The starting design is an antibody Fv that sits against strands and loops of a Roadblock/LAMTOR2 domain-containing protein. All structures and binding effects here are computed rather than measured, and may be mistaken.

Target: MDSKQVLTRTKAGRRFMGFMRALNRGSEQDVRGLVENDITDDALNAHSAEVWEAQLQYIRAMSGGLRVVNVIAEDEYRVVVLMQAHDNERLHVIDMAVEEDFPHRVAQFIQRLA

Starting design: VH: EVQLVQSGRGLVRPGGSLRLSCAASGFKFSFYDMSWVRQGPGMGLEWVSTISEDGSSTYYVDSVKGRFTISRDNSKDTLFLHMTSLRAEDTAVYYCAKHSVIPASANHFRSWGQGTLVTVSS VL: DIVMTQSPSTLSASVGDRVTITCRASQSIGKYLAWYQQKPGKAPKLLMYKASTLRTGVPSRFSGSGSGTEFTLTISSLQTDDFATYYCQKYNNNPFTFGPGTKVEIK

Folding the sequences together gives this model.
């Protein structure tokens, strides 16, 4: 089963694909849109919108964009995905969770080097 | 579909031992903290114990410390409660419960098993 | 330890009534309060969390409010499906203590 099939069948996977597509585009408007529309209020209370925007822009800048290599683990509300940076081929792990109730916005987004 | 299927009822004498199990399906078991909650006859709900997703941390209500052990086997998607030195006041329906995925430090119980009646009597 | 209390312990009401249940914590728990509904012989069901956030699928006649030490659950127009026992629970840290319950029964 390929990674796209895995990532399109759950709420977390679908949110992940849309989230990463916007982040990979990388414009200020794309990143601001993610923070304004796709992140839960609780996550924005833990870190301000400005902190979220800066962190997402940093990830985009340091990687040149990330492509999916493999899905390490998943369920309906959380995915752990191995990613590869376009600019330097370094491996990253993204651990993303979404809220379990509608509209299933991003509640956790953790990036680390593999 | 999230399911938590618990072991069947137990009848035990005071001082006896019993192990409860809770089989999980429909979610990635190793992503979630898990808890046991009990309810005595005609009584309210009492939190009993919690175990972290990787099993590294365990927590207990004071009345069961040293007598009850919570554990999990993530390879079999199963939660356990090993009860020893049982007392009449431990008579209750025991529920297993799945915590929310987020936030990890603030844990309400989103899904519950069907309950297992434990009766401790002479 | 934080003591959780509820009032009233039992409430008699008719279909269509507005029902309010109060939960108090002996120390501040911020907004980390959940409400559960339980019918006889059944496991509890989560209604809402973070004091006022409804779980998906819970009817909009249920609402919650409060922070710190005092919280309320309100049913704006009681339905036959709502006769049950309601428990609050703090979940800011362990122990994850429940209130003693409020039984809502038919008048």
């Amino acid at each position: 089963m390929d990674s796209k099939q895995v990532l399109t069948r759950t709420k977390a996977g679908r949110r992940f694909m849309g989230f990463m597509r916007a982040l990979n585009r990388g414009s200020e408007q794309d990143v601001r849109g993610l923070v304004e529309n796709d992140i839960t209020d609780d996550a924005l209370n833990a870190h301000s919108a400005e902190v979220w925007e800066a962190q997402l822009q940093y990830i985009r800048a340091m990687s040149g964009g990330l492509r999916v290599v493999n899905v390490i683990a998943e369920d309906e509300y959380r995915v752990v995905v191995l990613m590869q940076a376009h600019d330097n081929e370094r491996l990253h792990v993204i651990d993303m969770a979404v809220e379990e109730d509608f509209p299933h916005r991003v509640a956790q987004f953790i990036q680390r080097l593999a | 579909e999230v399911q938590l299927v618990q072991s069947g009822r137990g009848l035990v004498r005071p001082g006896g031992s019993l192990r409860l199990s809770c089989a999980a399906s429909g979610f990635k078991f190793s992503f979630y903290d898990m808890s046991w909650v009990r309810q005595g006859p005609g009584m309210g709900l009492e939190w009993v114990s919690t175990i972290s997703e990787d099993g590294s941390s365990t927590y207990y209500v004071d009345s069961v410390k040293g007598r009850f052990t919570i554990s999990r086997d993530n390879s079999k998607d199963t939660l356990f409660l090993h009860m020893t030195s049982l007392r009449a006041e431990d008579t209750a329906v025991y529920y297993c419960a799945k915590h929310s995925v987020i936030p990890a430090s603030a844990n309400h119980f989103r899904s519950w098993g069907q309950g297992t009646l434990v009766t401790v009597s002479s | 330890d934080i003591v959780m209390t509820q009032s009233p312990s039992t409430l008699s009401a008719s279909v269509g009534d507005r029902v309010t249940i109060t939960c108090r914590a002996s120390q501040s728990i911020g907004k980390y309060l959940a409400w559960y509904q339980q019918k006889p012989g059944k496991a509890p069901k989560l209604l809402m969390y973070k004091a006022s956030t409804l779980r998906t699928g819970v009817p909009s006649r249920f609402s919650g409010s409060g922070s710190g030490t005092e919280f309320t659950l309100t049913i704006s127009s009681l339905q036959t499906d709502d006769f049950a026992t309601y428990y609050c629970q703090k979940y800011n840290n362990n122990p994850f203590t429940f209130g003693p319950g409020t039984k809502v029964e038919i008048k």

H: and L: mark the binder's heavy and light chains, and residues without a prefix belong to the target. Numbering is sequential along each chain, not by an antibody scheme.

In CDR-H1, H:Phe31 rests on the target's strands, while H:Tyr32 and the backbone of H:Lys28 hydrogen-bond to Asp75. H:Glu53 pairs with Arg78. CDR-H3 meets the loop carrying Glu100 and Asp101, and the light chain reaches Asp101 and the helix residue Asp42.

## Mutant 1

Mutating H:Ile102 to Val and L:Tyr32 to Trp is predicted to give a better binder than the starting design. The smaller valine in CDR-H3 still rests on Ala107. In CDR-L1, tryptophan lies against Asp42, whereas tyrosine had no lasting contact. The larger ring may bridge a gap, though either mutation could be responsible. Both are carried forward.

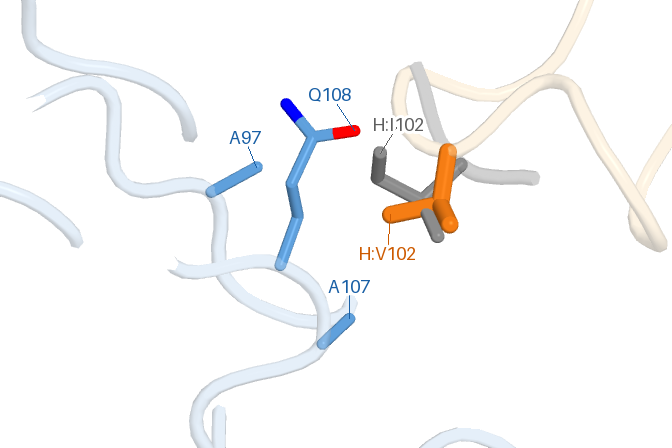
H:Ile102 to Val beside Ala97, Ala107 and Gln108, with the old side chain gray, the new one orange and target residues blue. Dashes in these pictures mark polar contacts in a single prediction; the text follows the consensus of the predictions, so the two can differ.

## Mutant 2

With H:Arg110 to Lys and L:Leu54 to Ile applied, predicted binding falls sharply from that of the best design so far. The CDR-H3 arginine forms salt bridges with Glu100 and Asp101, but lysine bridges only to Asp101, probably because its compact amino group cannot match the span of a guanidinium. CDR-L2 loses a faint touch on Asp101, H:Val101 leaves Arg78, and H:Val102 leaves Ala107. Neither mutation is kept.

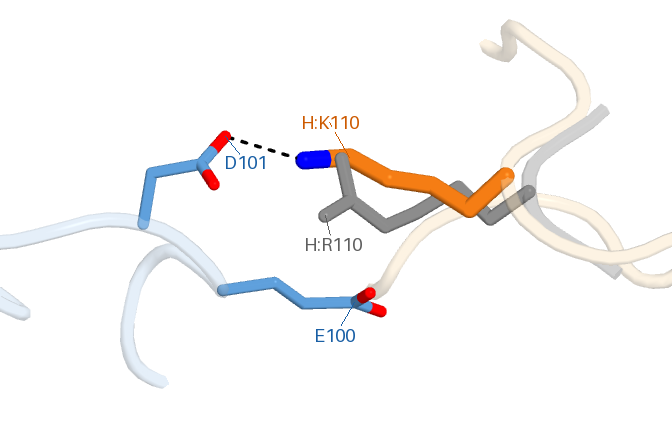
H:Arg110 to Lys beside Glu100 and Asp101.

## Mutant 3

When it comes to H:Tyr32 to His and L:Tyr49 to Asp, modelled binding gets much worse. These tyrosines lie against and hydrogen-bond to Asp75 and Asp101, respectively. The mutant cannot be placed reliably, so its contacts are unknown, but an aspartate at this light-chain framework position could repel Asp101. Both tyrosines stay.

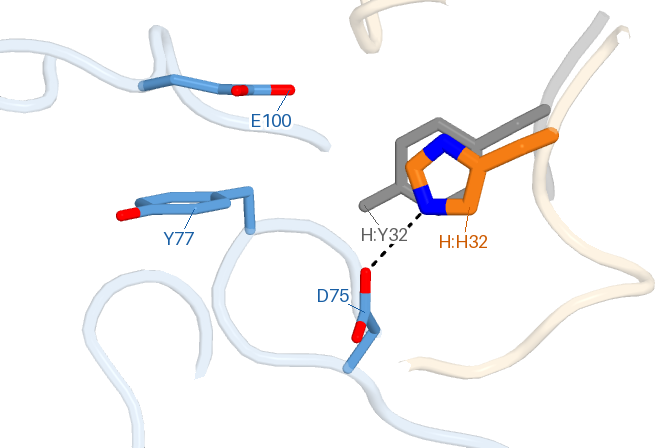
H:Tyr32 to His near Asp75, Tyr77 and Glu100.

## Mutant 4

Changing H:Asn107 to Gly and L:Pro95 to Gln is expected to make the binder superior to the best design so far. These positions, in CDR-H3 and CDR-L3, make no persistent contact before or after, so contacts do not explain the gain. Adding glycine and removing proline both loosen a backbone, which might help the loops settle. Both mutations are kept.

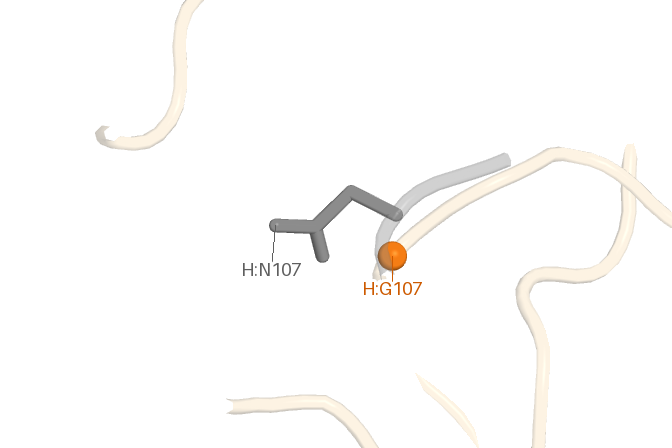
H:Asn107 to Gly, with no target residue close enough to draw.

## Mutant 5

With H:Glu53 to Arg and L:Arg55 to Lys in place, predicted binding is reduced. The salt bridge from CDR-H2 to Arg78 gives way to neighbouring positive charges, which probably repel. In CDR-L2, lysine only grazes Asp101, as arginine did. The pair is dropped.

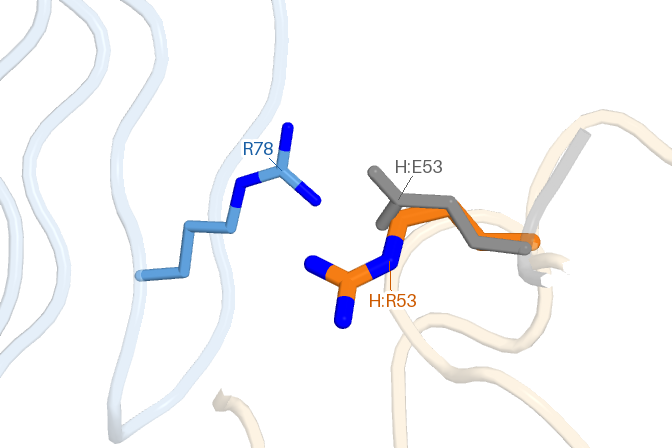
H:Glu53 to Arg beside Arg78.

## Mutant 6

For H:Arg110 to Asn together with L:Arg55 to Lys, computed binding gets far worse. No dependable bound structure emerges. Short, neutral asparagine cannot replace the salt bridges to Glu100 and Asp101, a likelier cause than the conservative change at the marginal L:Arg55. Neither is retained.

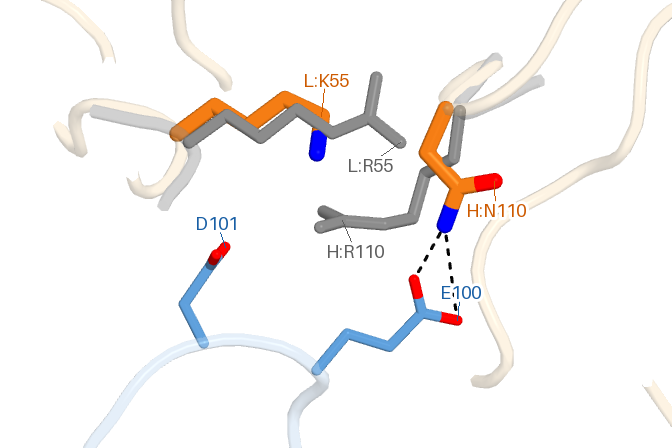
H:Arg110 to Asn and L:Arg55 to Lys near Glu100 and Asp101.

## Mutant 7

Mutating H:Phe27 to Lys and H:Tyr32 to Asn is predicted to leave the binder far inferior to the best design so far. The phenylalanine only brushes Asp75, while the tyrosine leans on it and hydrogen-bonds to it. The mutant's placement is uncertain, but removing both rings may cost CDR-H1 its shape as well as that contact. Both mutations are discarded.

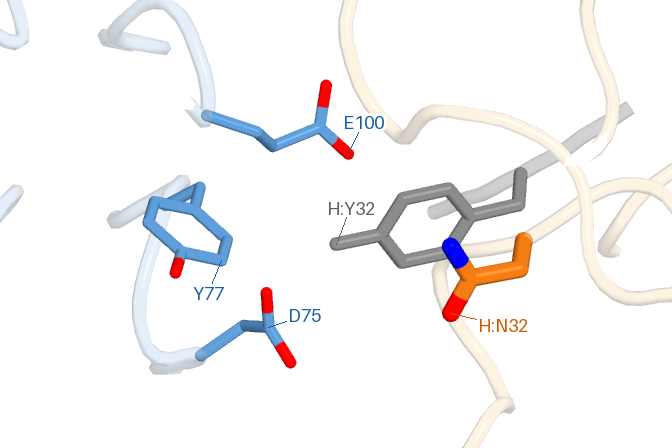
H:Tyr32 to Asn near Asp75, Tyr77 and Glu100.

## Mutant 8

With H:Phe27 to Tyr and H:Phe31 to Trp applied, modelled binding is greatly reduced. H:Tyr27 still only skims Asp75. Tryptophan covers the same patch as phenylalanine (Ala73, Glu74, Asp75, Arg78 and Val80), but its backbone hydrogen bond to Arg78 disappears, as does the H:Glu53 salt bridge. The bulkier ring may shift the binder, and new contacts from L:Thr56 to Asp101 and the Phe102 backbone apparently do not compensate. Both phenylalanines stay.

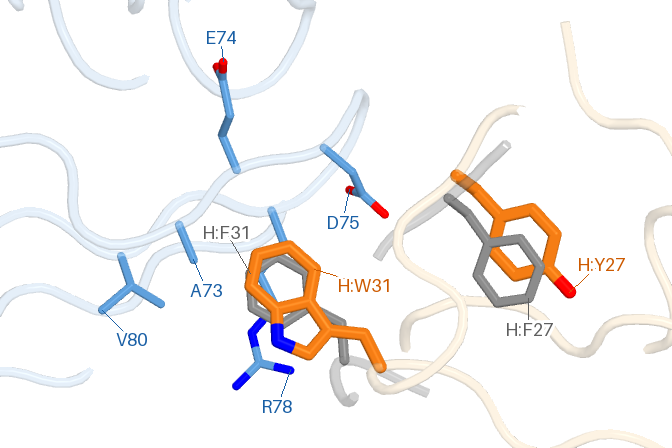
H:Phe31 to Trp and H:Phe27 to Tyr with Ala73, Glu74, Asp75, Arg78 and Val80.

## Mutant 9

When it comes to H:Asp33 to Ser, predicted binding gets better. Neither side chain at this CDR-H1 position holds a contact with the target, so the cause is presumably indirect. Removing a negative charge may ease longer-range repulsion from this acidic surface. The serine is carried forward.

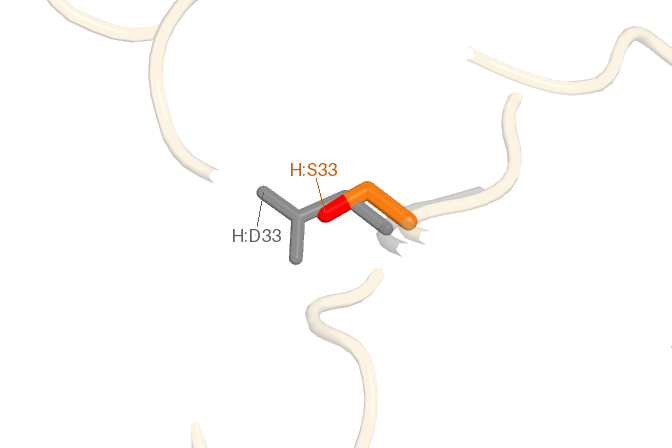
H:Asp33 to Ser, with no target residue near enough to show.

## Mutant 10

Changing L:Tyr49 to Trp and L:Leu54 to Arg is expected to make the binder inferior to the best design so far. Tryptophan keeps the hydrogen bond to Asp101 but no longer nestles against it, suggesting that fit matters too. Arginine loses leucine's slight touch on Asp101, and a salt bridge from L:Lys31 to Asp42 also goes. Neither mutation is kept.

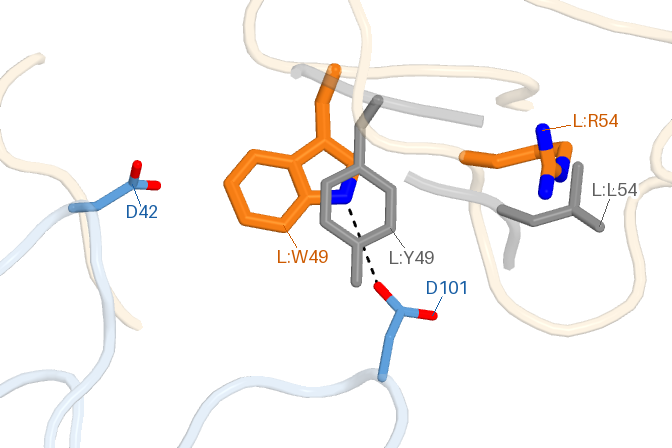
L:Tyr49 to Trp and L:Leu54 to Arg with Asp42 and Asp101.

## Mutant 11

With H:Arg110 to Lys and L:Tyr49 to Asn in place, computed binding drops steeply. This time lysine bridges only to Glu100, and the short asparagine hardly reaches Asp101. Although L:Arg55 now pairs with both acids, H:Val101 loses its contacts with Arg78 and Ala97 and its backbone hydrogen bond to Glu100. Supplying charge from elsewhere seems insufficient, and the pair is dropped.

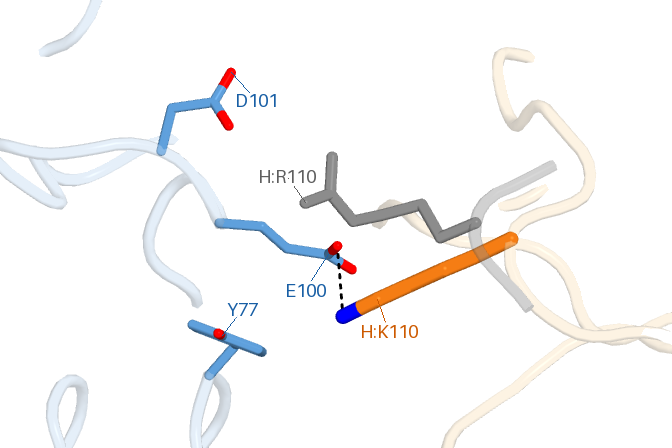
H:Arg110 to Lys near Tyr77, Glu100 and Asp101.

## Mutant 12

For H:Arg110 to Phe with L:Leu54 to Ile, predicted binding gets much worse. Phenylalanine still lies against Glu100 but cannot form salt bridges, and isoleucine loses the glancing contact with Asp101. Packing alone probably cannot stand in for arginine's charge. Neither mutation is retained.

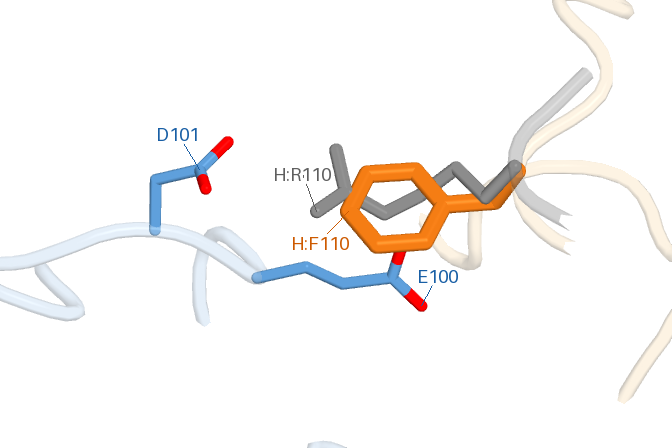
H:Arg110 to Phe beside Glu100 and Asp101.

## Mutant 13

Mutating H:Phe31 to Tyr and L:Leu54 to Met puts modelled binding far below that of the best design so far. There is no trustworthy structure to inspect. The added hydroxyl may fit poorly on the patch around Ala73 and Val80, although the mutation near Asp101 could contribute. Both are discarded.

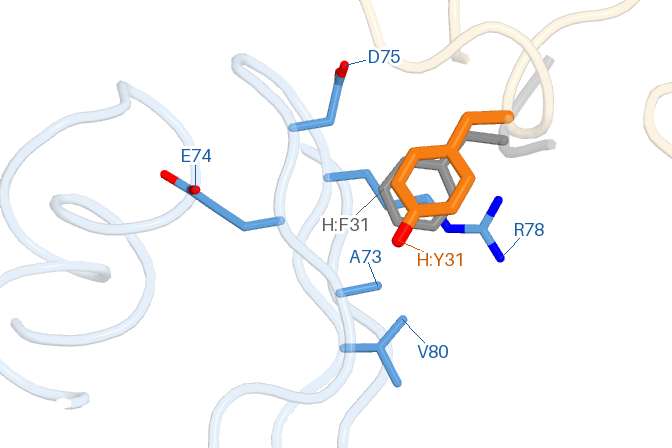
H:Phe31 to Tyr with Ala73, Glu74, Asp75, Arg78 and Val80.

## Mutant 14

With H:Phe31 to Asn and L:Thr56 to Lys applied, predicted binding is severely reduced, and the binder's position is unresolved. Asparagine lacks the broad ring that covers the strands. Lysine, despite its complementary charge, may not reproduce the CDR-L2 threonine's close hydrogen bonding to Asp101. Neither is kept.

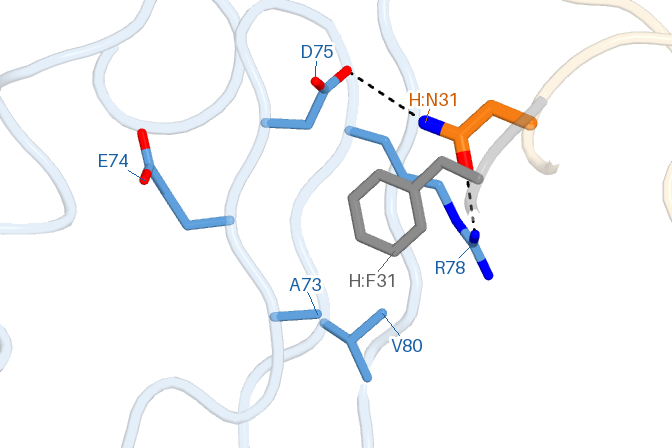
H:Phe31 to Asn with Ala73, Glu74, Asp75, Arg78 and Val80.

## What this target wants

The best design overall is mutant 9, predicted to bind far better than the start. It carries H:Asp33 to Ser, H:Ile102 to Val, H:Asn107 to Gly, L:Tyr32 to Trp and L:Pro95 to Gln.

Final design: VH: EVQLVQSGRGLVRPGGSLRLSCAASGFKFSFYSMSWVRQGPGMGLEWVSTISEDGSSTYYVDSVKGRFTISRDNSKDTLFLHMTSLRAEDTAVYYCAKHSVVPASAGHFRSWGQGTLVTVSS VL: DIVMTQSPSTLSASVGDRVTITCRASQSIGKWLAWYQQKPGKAPKLLMYKASTLRTGVPSRFSGSGSGTEFTLTISSLQTDDFATYYCQKYNNNQFTFGPGTKVEIK

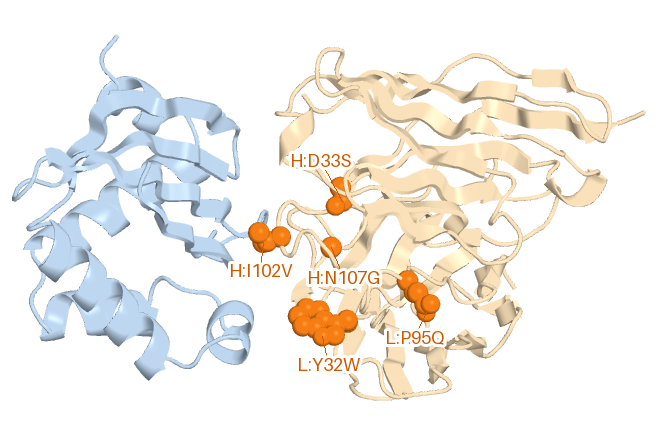
The final complex, with the target pale blue, the binder pale orange and the changed side chains as orange spheres.

The predictions favor well-placed positive charges against the target's acids: H:Arg110 across Glu100 and Asp101, H:Lys98 at Glu100, and L:Lys31 and L:Lys50 at Asp42. They also favor snug hydrogen bonding, from H:Tyr32 and the H:Lys28 backbone to Asp75, and from L:Tyr49 and L:Thr56 to Asp101. Packing comes from a plain phenyl ring at H:Phe31, compact H:Val101 and H:Val102, and the broad L:Trp32.

Most mutations come in pairs, so individual preferences are inferences. Still, the predictions argue against replacing H:Phe31, H:Tyr32, H:Arg110 or L:Tyr49, even conservatively, and against putting positive charge beside Arg78. They favor preserving that core while adjusting the residues around it.